# Nanobody substitutions against a bacterial 2Fe-2S ferredoxin domain

The target was a bacterial protein containing a 2Fe-2S ferredoxin-type domain, and the binder was a 120-residue nanobody.

Target sequence: MPSIEFEAVGLLSEKWAEVPEGGDLVDVCDQVLAAIPFSCRSASCGTCHIEILEGADLFEPPSEAEADLLDLLDGPPNSRLACQARVKAGPGFIRIRPVNAPLR

Starting nanobody: QVQLQESGGGLVQPGGSLRLSCAASGSGITIDLMGWYRQAPGKQREQVATIGRNGKTIYADSVKGRFTISRDNAKNTVYLQMNSLKPEDTAVYYCNAFGNYDDGYYFDSWGQGTQVTVSS

Backbone model:
Amino acid sequence: MPSIEFEAVGLLSEKWAEVPEGGDLVDVCDQVLAAIPFSCRSASCGTCHIEILEGADLFEPPSEAEADLLDLLDGPPNSRLACQARVKAGPGFIRIRPVNAPLR
Amino acid sequence: QVQLQESGGGLVQPGGSLRLSCAASGSGITIDLMGWYRQAPGKQREQVATIGRNGKTIYADSVKGRFTISRDNAKNTVYLQMNSLKPEDTAVYYCNAFGNYDDGYYFDSWGQGTQVTVSS
């Protein structure tokens, strides 16, 4: 299963995870307290917008709802919504950068 | 903080029209998404329409063809033109804005809501 690096953002430190069987990225973020903010968790806001710096092909493709909202957000390449992203089983390495700064 | 003010709600007969407006106020902001949500008594809040800075839109299936969302980026204002209104459109309509301050911090702000009532 891929290892995942969540980059540090501002005062929030980097985090690391191993995801041996794949799964929902939101669960991984909750386990390691990754520096990714969440609000709606239903693909209706941009709070959990992330950039996949490495390993984008290790994610299942976005659903229609996720793809639609990402199109409105017009973000960097390989954008995903962390609350919707699902990691495939298999070997690899993923590096993730949150798009949004943390709340003040 | 970013504040949102809805207006334009009211009582209307089935088949009628209303236009909702929502102005966002705050200094040093860029609004990426603006949208309308609604909540009927006893139901969860649901998305009605969302519009990005680039003008692209998302609509709930139940309102497609009847409602039109638009925005004026210079005024940080979003509009919802509601045509062919039905009793099932009765709800409190909330404006939402998501974006960033100039220093990079995000905001996800909600209005207080405006009542839309469709009854004969």
């Amino acid at each position: 299963m891929p290892s995942i690096e969540f980059e540090a953002v501002g005062l929030l430190s980097e985090k690391w995870a191993e995801v041996p069987e794949g799964g929902d990225l939101v669960d991984v973020c909750d386990q390691v307290l990754a520096a990714i903010p969440f609000s709606c968790r239903s693909a209706s806001c941009g709070t959990c917008h992330i950039e996949i710096l490495e390993g984008a092909d290790l994610f299942e493709p976005p659903s229609e709802a996720e793809a639609d909202l990402l199109d409105l957000l017009d973000g960097p390449p390989n954008s995903r919504l962390a609350c919707q992203a699902r990691v495939k089983a298999g070997p690899g390495f993923i590096r993730i950068r949150p798009v949004n700064a943390p709340l003040r | 903080q970013v504040q949102l003010q809805e207006s334009g709600g009211g009582l209307v007969q089935p088949g009628g029209s209303l236009r909702l407006s929502c102005a966002a106020s705050g200094s040093g902001i860029t609004i990426d998404l603006m949208g309308w949500y609604r909540q009927a008594p006893g139901k969860q809040r649901e998305q009605v329409a969302t519009i990005g800075r680039n003008g692209k839109t998302i609509y709930a299936d139940s309102v497609k063809g009847r409602f039109t969302i638009s925005r004026d980026n210079a005024k940080n204002t979003v509009y919802l033109q509601m045509n062919s209104l039905k009793p099932e459109d009765t709800a409190v309509y909330y404006c939402n804005a998501f974006g960033n301050y100039d220093d990079g911090y995000y905001f996800d702000s909600w209005g207080q809501g405006t009542q839309v009532t469709v009854s004969s």

Residues were numbered sequentially along each chain, not by an antibody scheme. The site on the target combined a helical patch (Asp68, Leu69 and Asp71 to Leu73) with loops, chiefly Pro37 to Cys40, Ser44 to Thr47 and Val99 to Leu103. The nanobody's CDR2 lay against the helical patch, and its CDR3 ran along the loops.

All structures were modelled, and every effect came from comparing predicted interfaces, not from measurement. Each design made one substitution in the parent sequence, meaning the best nanobody up to that point.

## Design 1: serine in place of Asn100

Serine in place of the binder's Asn100, in CDR3, could be thought of as neutral for predicted binding. The asparagine had only grazed the target's own Asn100, and the shorter serine made no lasting contact, so little seemed to be at stake. The parent sequence was kept.

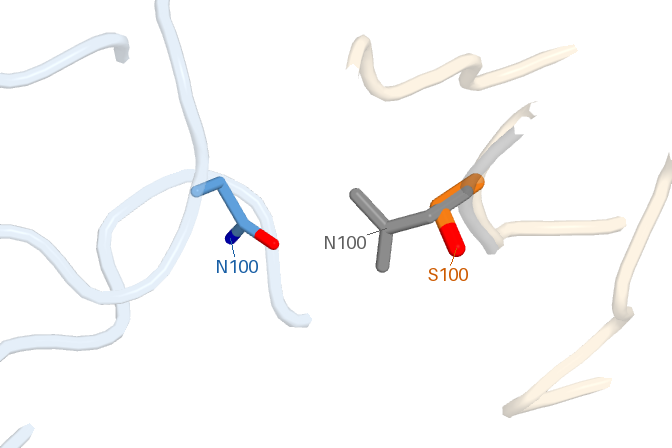
Serine in place of binder Asn100 near target Asn100, with the old side chain gray, the new one orange and target residues blue. Each close-up shows one of several predicted models, with close polar atoms joined by dashes; the discussion ignores those that don't recur across predictions.

## Design 2: tyrosine in place of Asp108

With tyrosine in place of Asp108 in CDR3, the target was predicted to be bound better than by the parent sequence. The aspartate had hydrogen-bonded to target Ser39, whereas the ring packed against both Ser39 and Cys45. Binder Tyr106 also gained contact with target Ala101. Covering these small, uncharged loop residues was probably worth more than one polar bond. This design became the parent sequence.

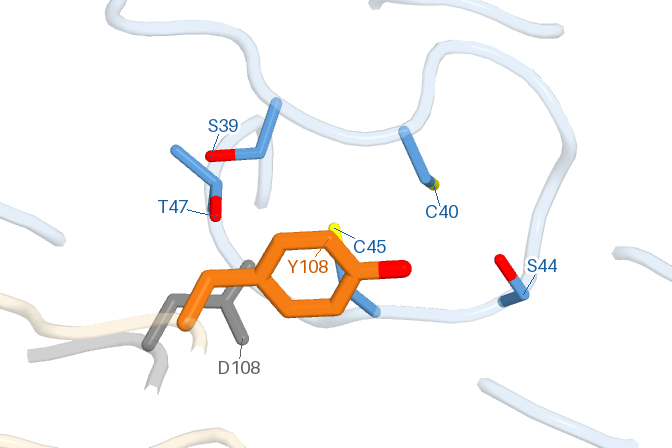
Tyrosine in place of Asp108, with target Ser39, Cys40, Ser44, Cys45 and Thr47.

## Design 3: histidine in place of Tyr108

Swapping in histidine for Tyr108 left a weaker predicted binder. Histidine still lay against target Cys45, but met Ser39 through a hydrogen bond instead of packing. Binder Tyr37 lost its packing on target Ser44, and binder Tyr106 its contact with Ala101. The smaller, more polar ring apparently covered the surface less well, and Tyr108 stayed.

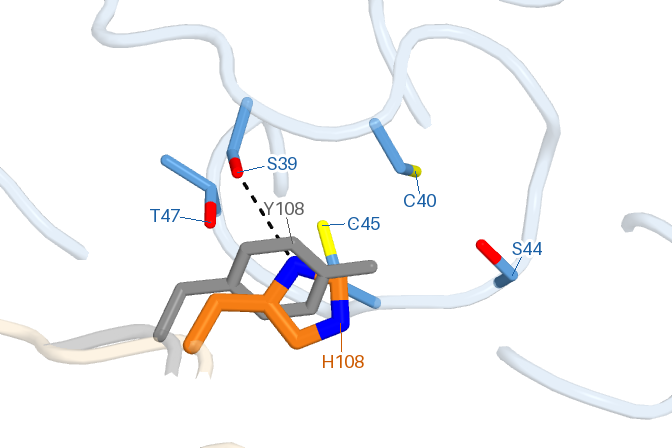
Histidine in place of Tyr108, with target Ser39, Ser44 and Cys45.

## Design 4: lysine in place of Asp32

The design with lysine in place of Asp32, in CDR1, gained predicted affinity. The contacts did not explain this: aspartate had no steady partner, lysine merely brushed target Val99 and Asn100, and binder Tyr106 lost contact with target Ala101. Reversing a negative charge may have suited a target rich in acidic residues. Lys32 joined Tyr108 in the parent sequence.

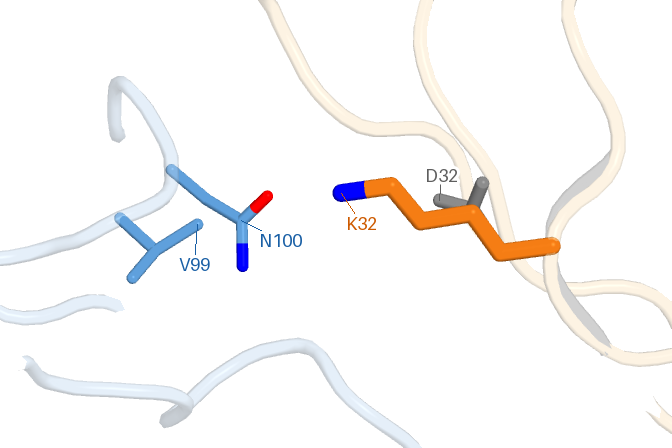
Lysine in place of Asp32, with target Val99 and Asn100.

## Design 5: methionine in place of Gly52

With methionine in place of Gly52 in CDR2, predicted binding went down sharply. Glycine had sat just within reach of target Leu72. The methionine design could not be placed reliably on the target, so its contacts were unknown. A long side chain may have had no room beside the helix. Gly52 was retained.

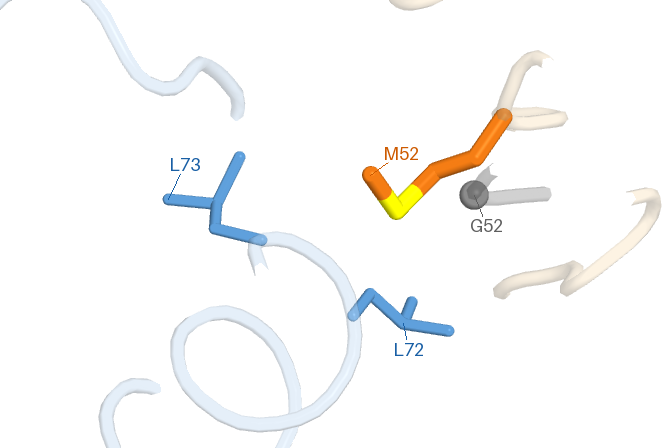
Methionine in place of Gly52, with target Leu72 and Leu73.

## Design 6: arginine in place of Tyr105

For arginine in place of Tyr105 in CDR3, computed affinity stayed about level. Tyrosine had rested against target Ala101, Leu103 and Arg104, while arginine kept only Leu103. Binder Tyr106 also lost its packing on target Pro102. These contacts near the target's C-terminus seemed to contribute little, and the parent sequence was unchanged.

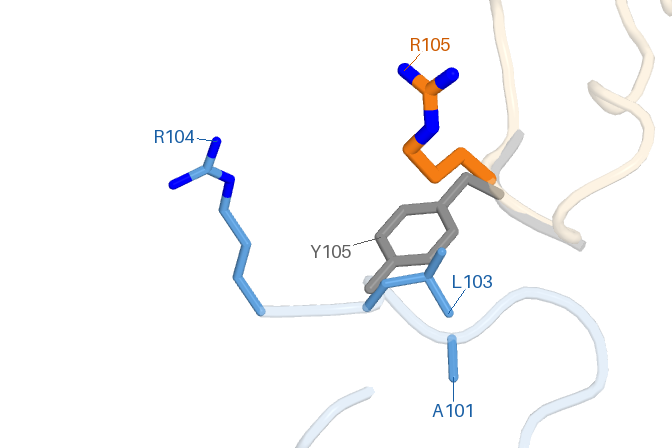
Arginine in place of Tyr105, with target Ala101, Leu103 and Arg104.

## Design 7: aspartate in place of Tyr108

Aspartate in place of Tyr108, a return to the starting residue, amounted to a downgrade in predicted binding. The ring's packing on target Ser39 and Cys45 shrank to a faint touch on Ser39, and binder Phe98 lost contact with target Leu73. Tyrosine's advantage thus held with Lys32 present, and it was kept.

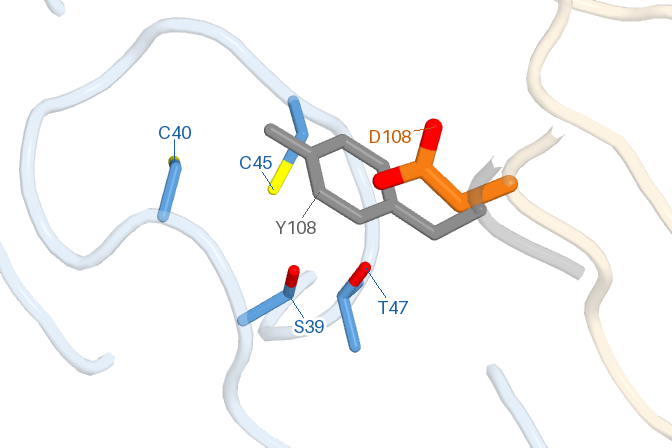
Aspartate in place of Tyr108, with target Ser39, Cys40, Cys45 and Thr47.

## Design 8: proline in place of Phe98

After proline was put in place of Phe98 in CDR3, the target was predicted to be bound far worse. The phenyl ring had bridged loop and helix, lying on target Gly46, Thr47 and Leu73, whereas proline scarcely reached Cys45. Binder Tyr106 lost target Pro102, although Lys32 gained a hydrogen bond to target Asn100. Removing the ring probably left a central gap, and proline may also have strained the backbone. Phe98 stayed.

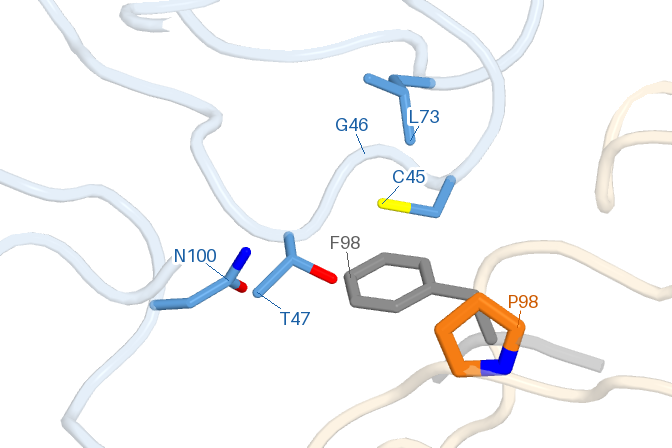
Proline in place of Phe98, with target Cys45, Gly46, Thr47 and Leu73.

## Design 9: leucine in place of Tyr105

Swapping in leucine for Tyr105 gave an about equally good binder in the prediction. Leucine preserved the packing on target Ala101 and Arg104 but gave up Leu103, the one contact arginine had kept. None of the three therefore looked essential. The parent sequence kept its tyrosine.

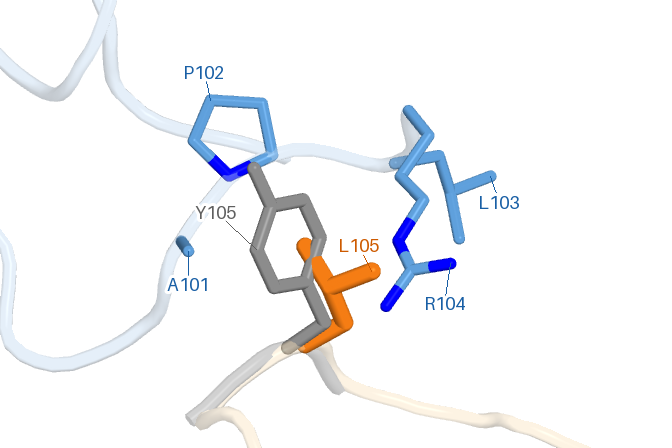
Leucine in place of Tyr105, with target Ala101, Pro102, Leu103 and Arg104.

## Design 10: valine in place of Tyr108

The design with valine in place of Tyr108 lost predicted affinity. Valine only skimmed target Ser39 and Thr47 and missed Cys45, although binder Tyr106 gained a backbone hydrogen bond with target Ala101. Hydrophobicity alone seemed insufficient without the reach of a ring, and valine was not adopted.

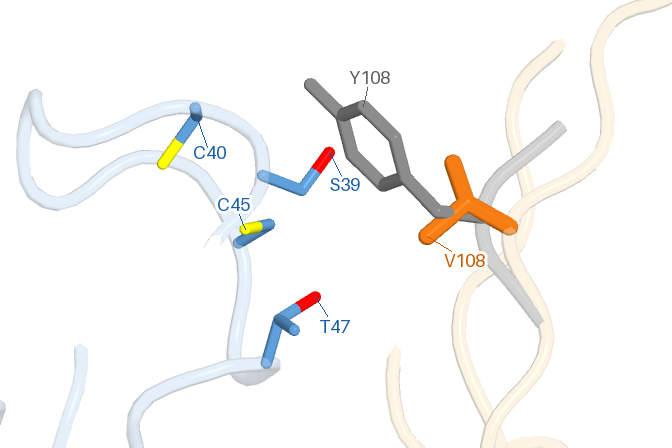
Valine in place of Tyr108, with target Ser39, Cys45 and Thr47.

## Design 11: lysine in place of Tyr108

With lysine in place of Tyr108, predicted binding went down. Lysine hydrogen-bonded to target Ser39 but replaced none of the ring's packing, and the binder's framework Tyr37 lost its hydrogen bond to the backbone of target Ser44. As with aspartate and histidine, bonding to Ser39 appeared a poor trade for broad contact. Tyr108 remained.

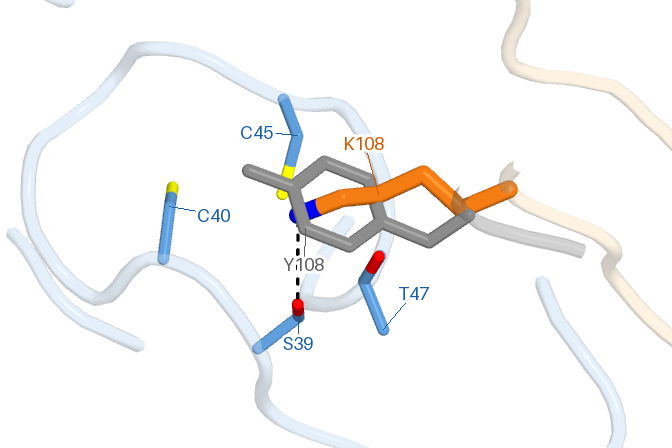
Lysine in place of Tyr108, with target Ser39, Cys40, Cys45 and Thr47.

## Design 12: threonine in place of Leu33

For threonine in place of Leu33 in CDR1, computed affinity fell. Leucine had nestled among target Cys45, Leu69, Leu72 and Leu73, while threonine made only marginal contact with Leu73. Binder Phe98 picked up packing on target Asn100, but a short, polar side chain probably left the hydrophobic patch underfilled. Leu33 was kept.

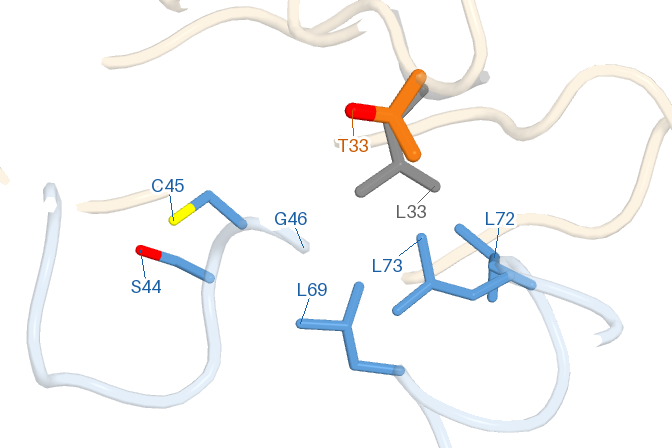
Threonine in place of Leu33, with target Cys45, Leu69, Leu72 and Leu73.

## Design 13: arginine in place of Phe98

Arginine in place of Phe98 counted as a large downgrade in predicted binding. It left the ring's partners, target Gly46, Thr47 and Leu73, to pack on Cys45 and hydrogen-bond to the Ser44 backbone. Binder Tyr106 gained contacts with target Cys45 and Gly46, but binder Leu33 lost Cys45 and Leu69, and Tyr37 lost its bond to Ser44. Like proline, arginine lacked the aromatic ring, and it seemed to displace its neighbors as well. Phe98 was retained.

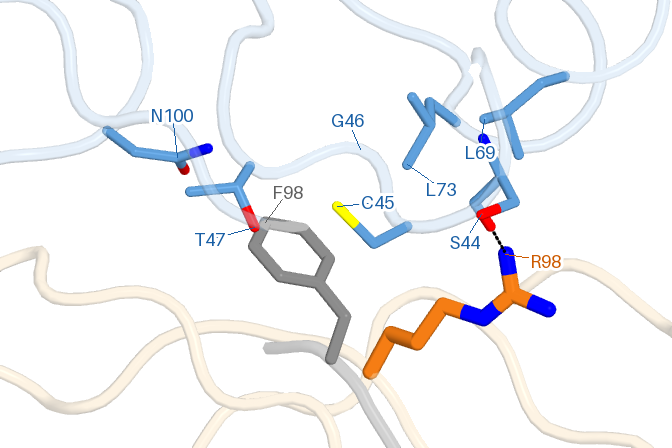
Arginine in place of Phe98, with target Ser44, Cys45, Gly46, Thr47 and Leu73.

## Design 14: lysine in place of Gly104

With lysine in place of Gly104 in CDR3, the target was predicted to be bound about as well as before. Glycine had lightly touched target Asn100 and Ala101. Lysine packed on Ala101 and made a backbone-to-backbone hydrogen bond with it, binder Tyr106 did both as well, and binder Tyr101 reached target Leu103. The contacts did not explain why these additions brought no clear gain. The parent sequence stood.

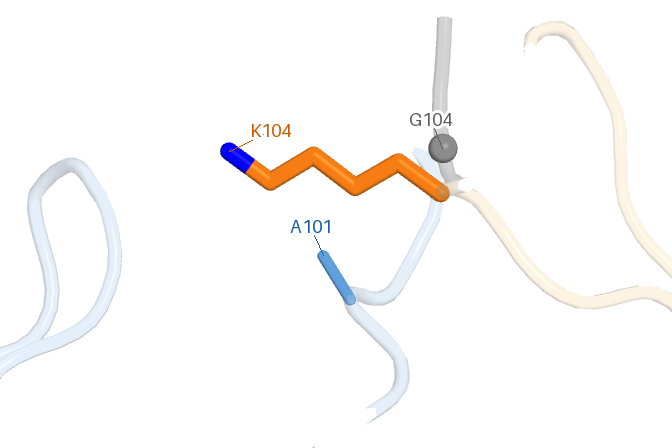
Lysine in place of Gly104, with target Ala101.

## Design 15: glutamine in place of Tyr105

Swapping in glutamine for Tyr105 left predicted binding about equally strong. Glutamine dropped the contacts with target Ala101 and Leu103, but packed on Arg104 and hydrogen-bonded to its backbone. The position appeared to accept a neutral polar side chain as readily as a charged or hydrophobic one. The substitution was not carried forward.

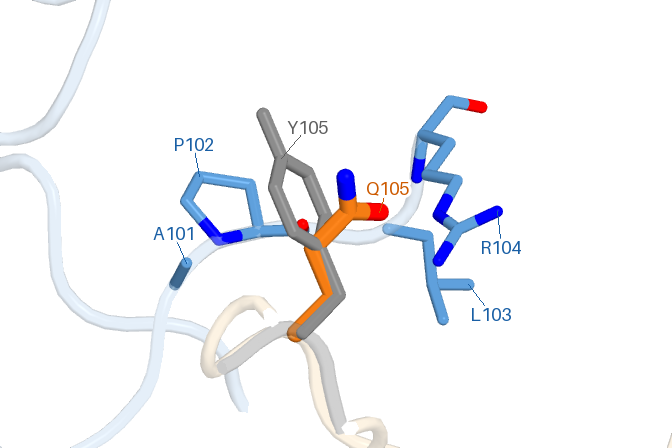
Glutamine in place of Tyr105, with target Ala101, Leu103 and Arg104.

## Design 16: asparagine in place of Tyr105

The design with asparagine in place of Tyr105 roughly kept the predicted affinity of the parent sequence. Of tyrosine's three contacts, only a glancing one with target Leu103 survived. Losing so much at no clear cost suggested that this side chain was peripheral. The parent sequence was again unchanged.

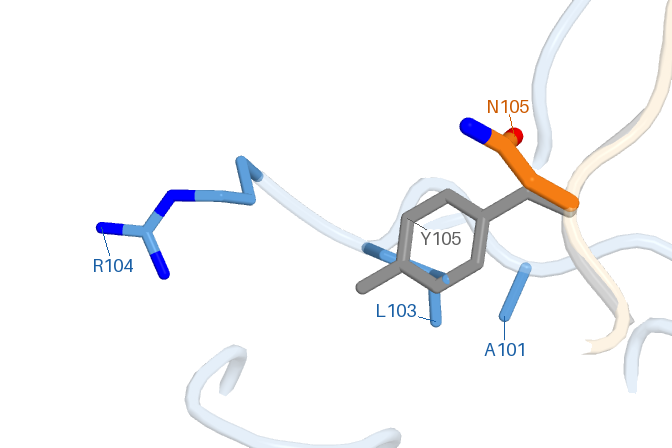
Asparagine in place of Tyr105, with target Ala101, Leu103 and Arg104.

## Design 17: methionine in place of Tyr106

With methionine in place of Tyr106 in CDR3, predicted binding went down. Tyrosine had spanned target Pro37, Thr47, Asn100 and Pro102. Methionine packed on Asn100 and Leu103, with backbone hydrogen bonds to Pro102 and Arg104. The hydrogen bond to target Asn100 passed from binder Asn100 to Lys32, and binder Tyr105 lost target Ala101. The ring's reach across separate target loops probably mattered more than extra bonds along the C-terminal stretch, and Tyr106 stayed.

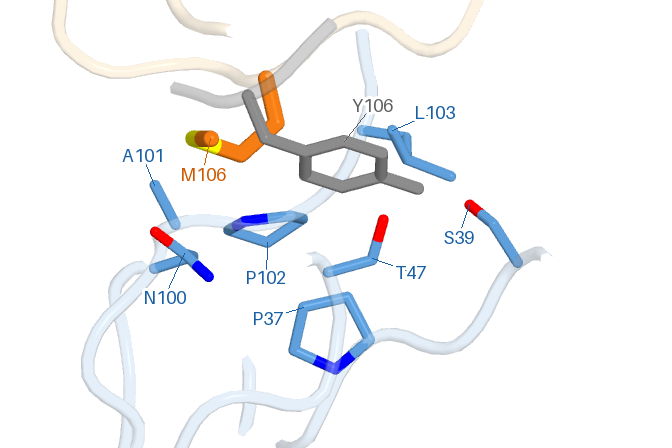
Methionine in place of Tyr106, with target Pro37, Thr47, Asn100, Pro102 and Leu103.

## Design 18: histidine in place of Tyr108, with Lys32 present

For histidine in place of Tyr108, now in a parent sequence carrying Lys32, computed affinity fell. Histidine again hydrogen-bonded to target Ser39 and packed on Cys45. No losses appeared elsewhere this time, which pointed to the exchange of rings itself as the likely cause. Tyrosine was kept.

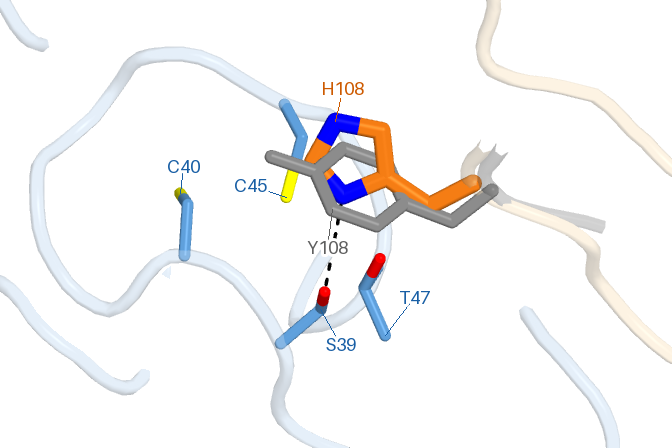
Histidine in place of Tyr108, with target Ser39, Cys40, Cys45 and Thr47.

## Design 19: isoleucine in place of Gly104

Isoleucine in place of Gly104 amounted to an upgrade in predicted binding. Where glycine had hardly met the target, isoleucine packed on Ala101 and formed a backbone hydrogen bond with it. Binder Tyr106 gained the same two interactions, and binder Tyr101 packed on target Leu103. Lysine had produced these contacts too, so they alone did not explain the gain. A branched, uncharged side chain may have been easier to bury here, or may have steadied the loop. The substitution was carried forward.

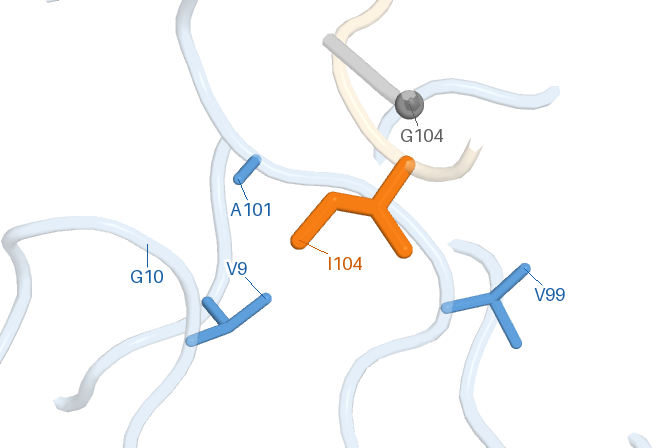
Isoleucine in place of Gly104, with target Val9, Gly10, Val99 and Ala101.

## The resulting nanobody

The best design overall carried lysine in place of Asp32, isoleucine in place of Gly104 and tyrosine in place of Asp108. It was predicted to bind far better than the starting nanobody, and its interface was modelled with confidence.

Final nanobody: QVQLQESGGGLVQPGGSLRLSCAASGSGITIKLMGWYRQAPGKQREQVATIGRNGKTIYADSVKGRFTISRDNAKNTVYLQMNSLKPEDTAVYYCNAFGNYDDIYYFYSWGQGTQVTVSS

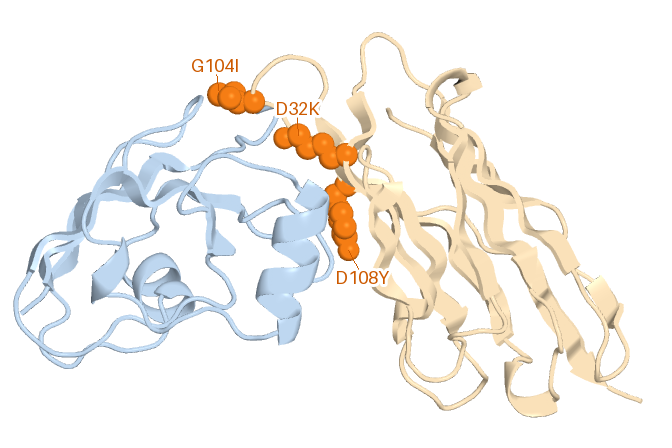
The whole final complex, with the target pale blue, the binder pale orange and the side chains that differ from the start as orange spheres.

## What this target wanted from a binder

The predictions favored a hydrophobic and aromatic center. Binder Leu33 filled the patch formed by target Cys45, Leu69, Leu72 and Leu73, and binder Phe98 covered Gly46, Thr47 and Leu73. Binder Tyr106 linked target Pro37 and Thr47 to the C-terminal stretch, while Tyr108 lay over target Ser39 and Cys45. Every replacement of these four residues lowered predicted affinity, most severely at Phe98, even when it added hydrogen bonds.

Around that center, the predictions favored hydrophobic isoleucine at binder position 104, against target Ala101, and lysine over aspartate at position 32. Binder Tyr37 bonded to the target's Ser44 backbone, and Thr50, Asn54, Lys56 and Ile58 held the helical patch, with Lys56 forming a salt bridge to target Asp71. These five were never varied, so their importance went untested.

Binder position 105 tolerated every side chain tried, and position 100 accepted serine. The changes the predictions disfavored were bulk at Gly52, judging from methionine alone, a short polar residue at Leu33, and trading the central aromatic rings for smaller, more flexible or charged side chains.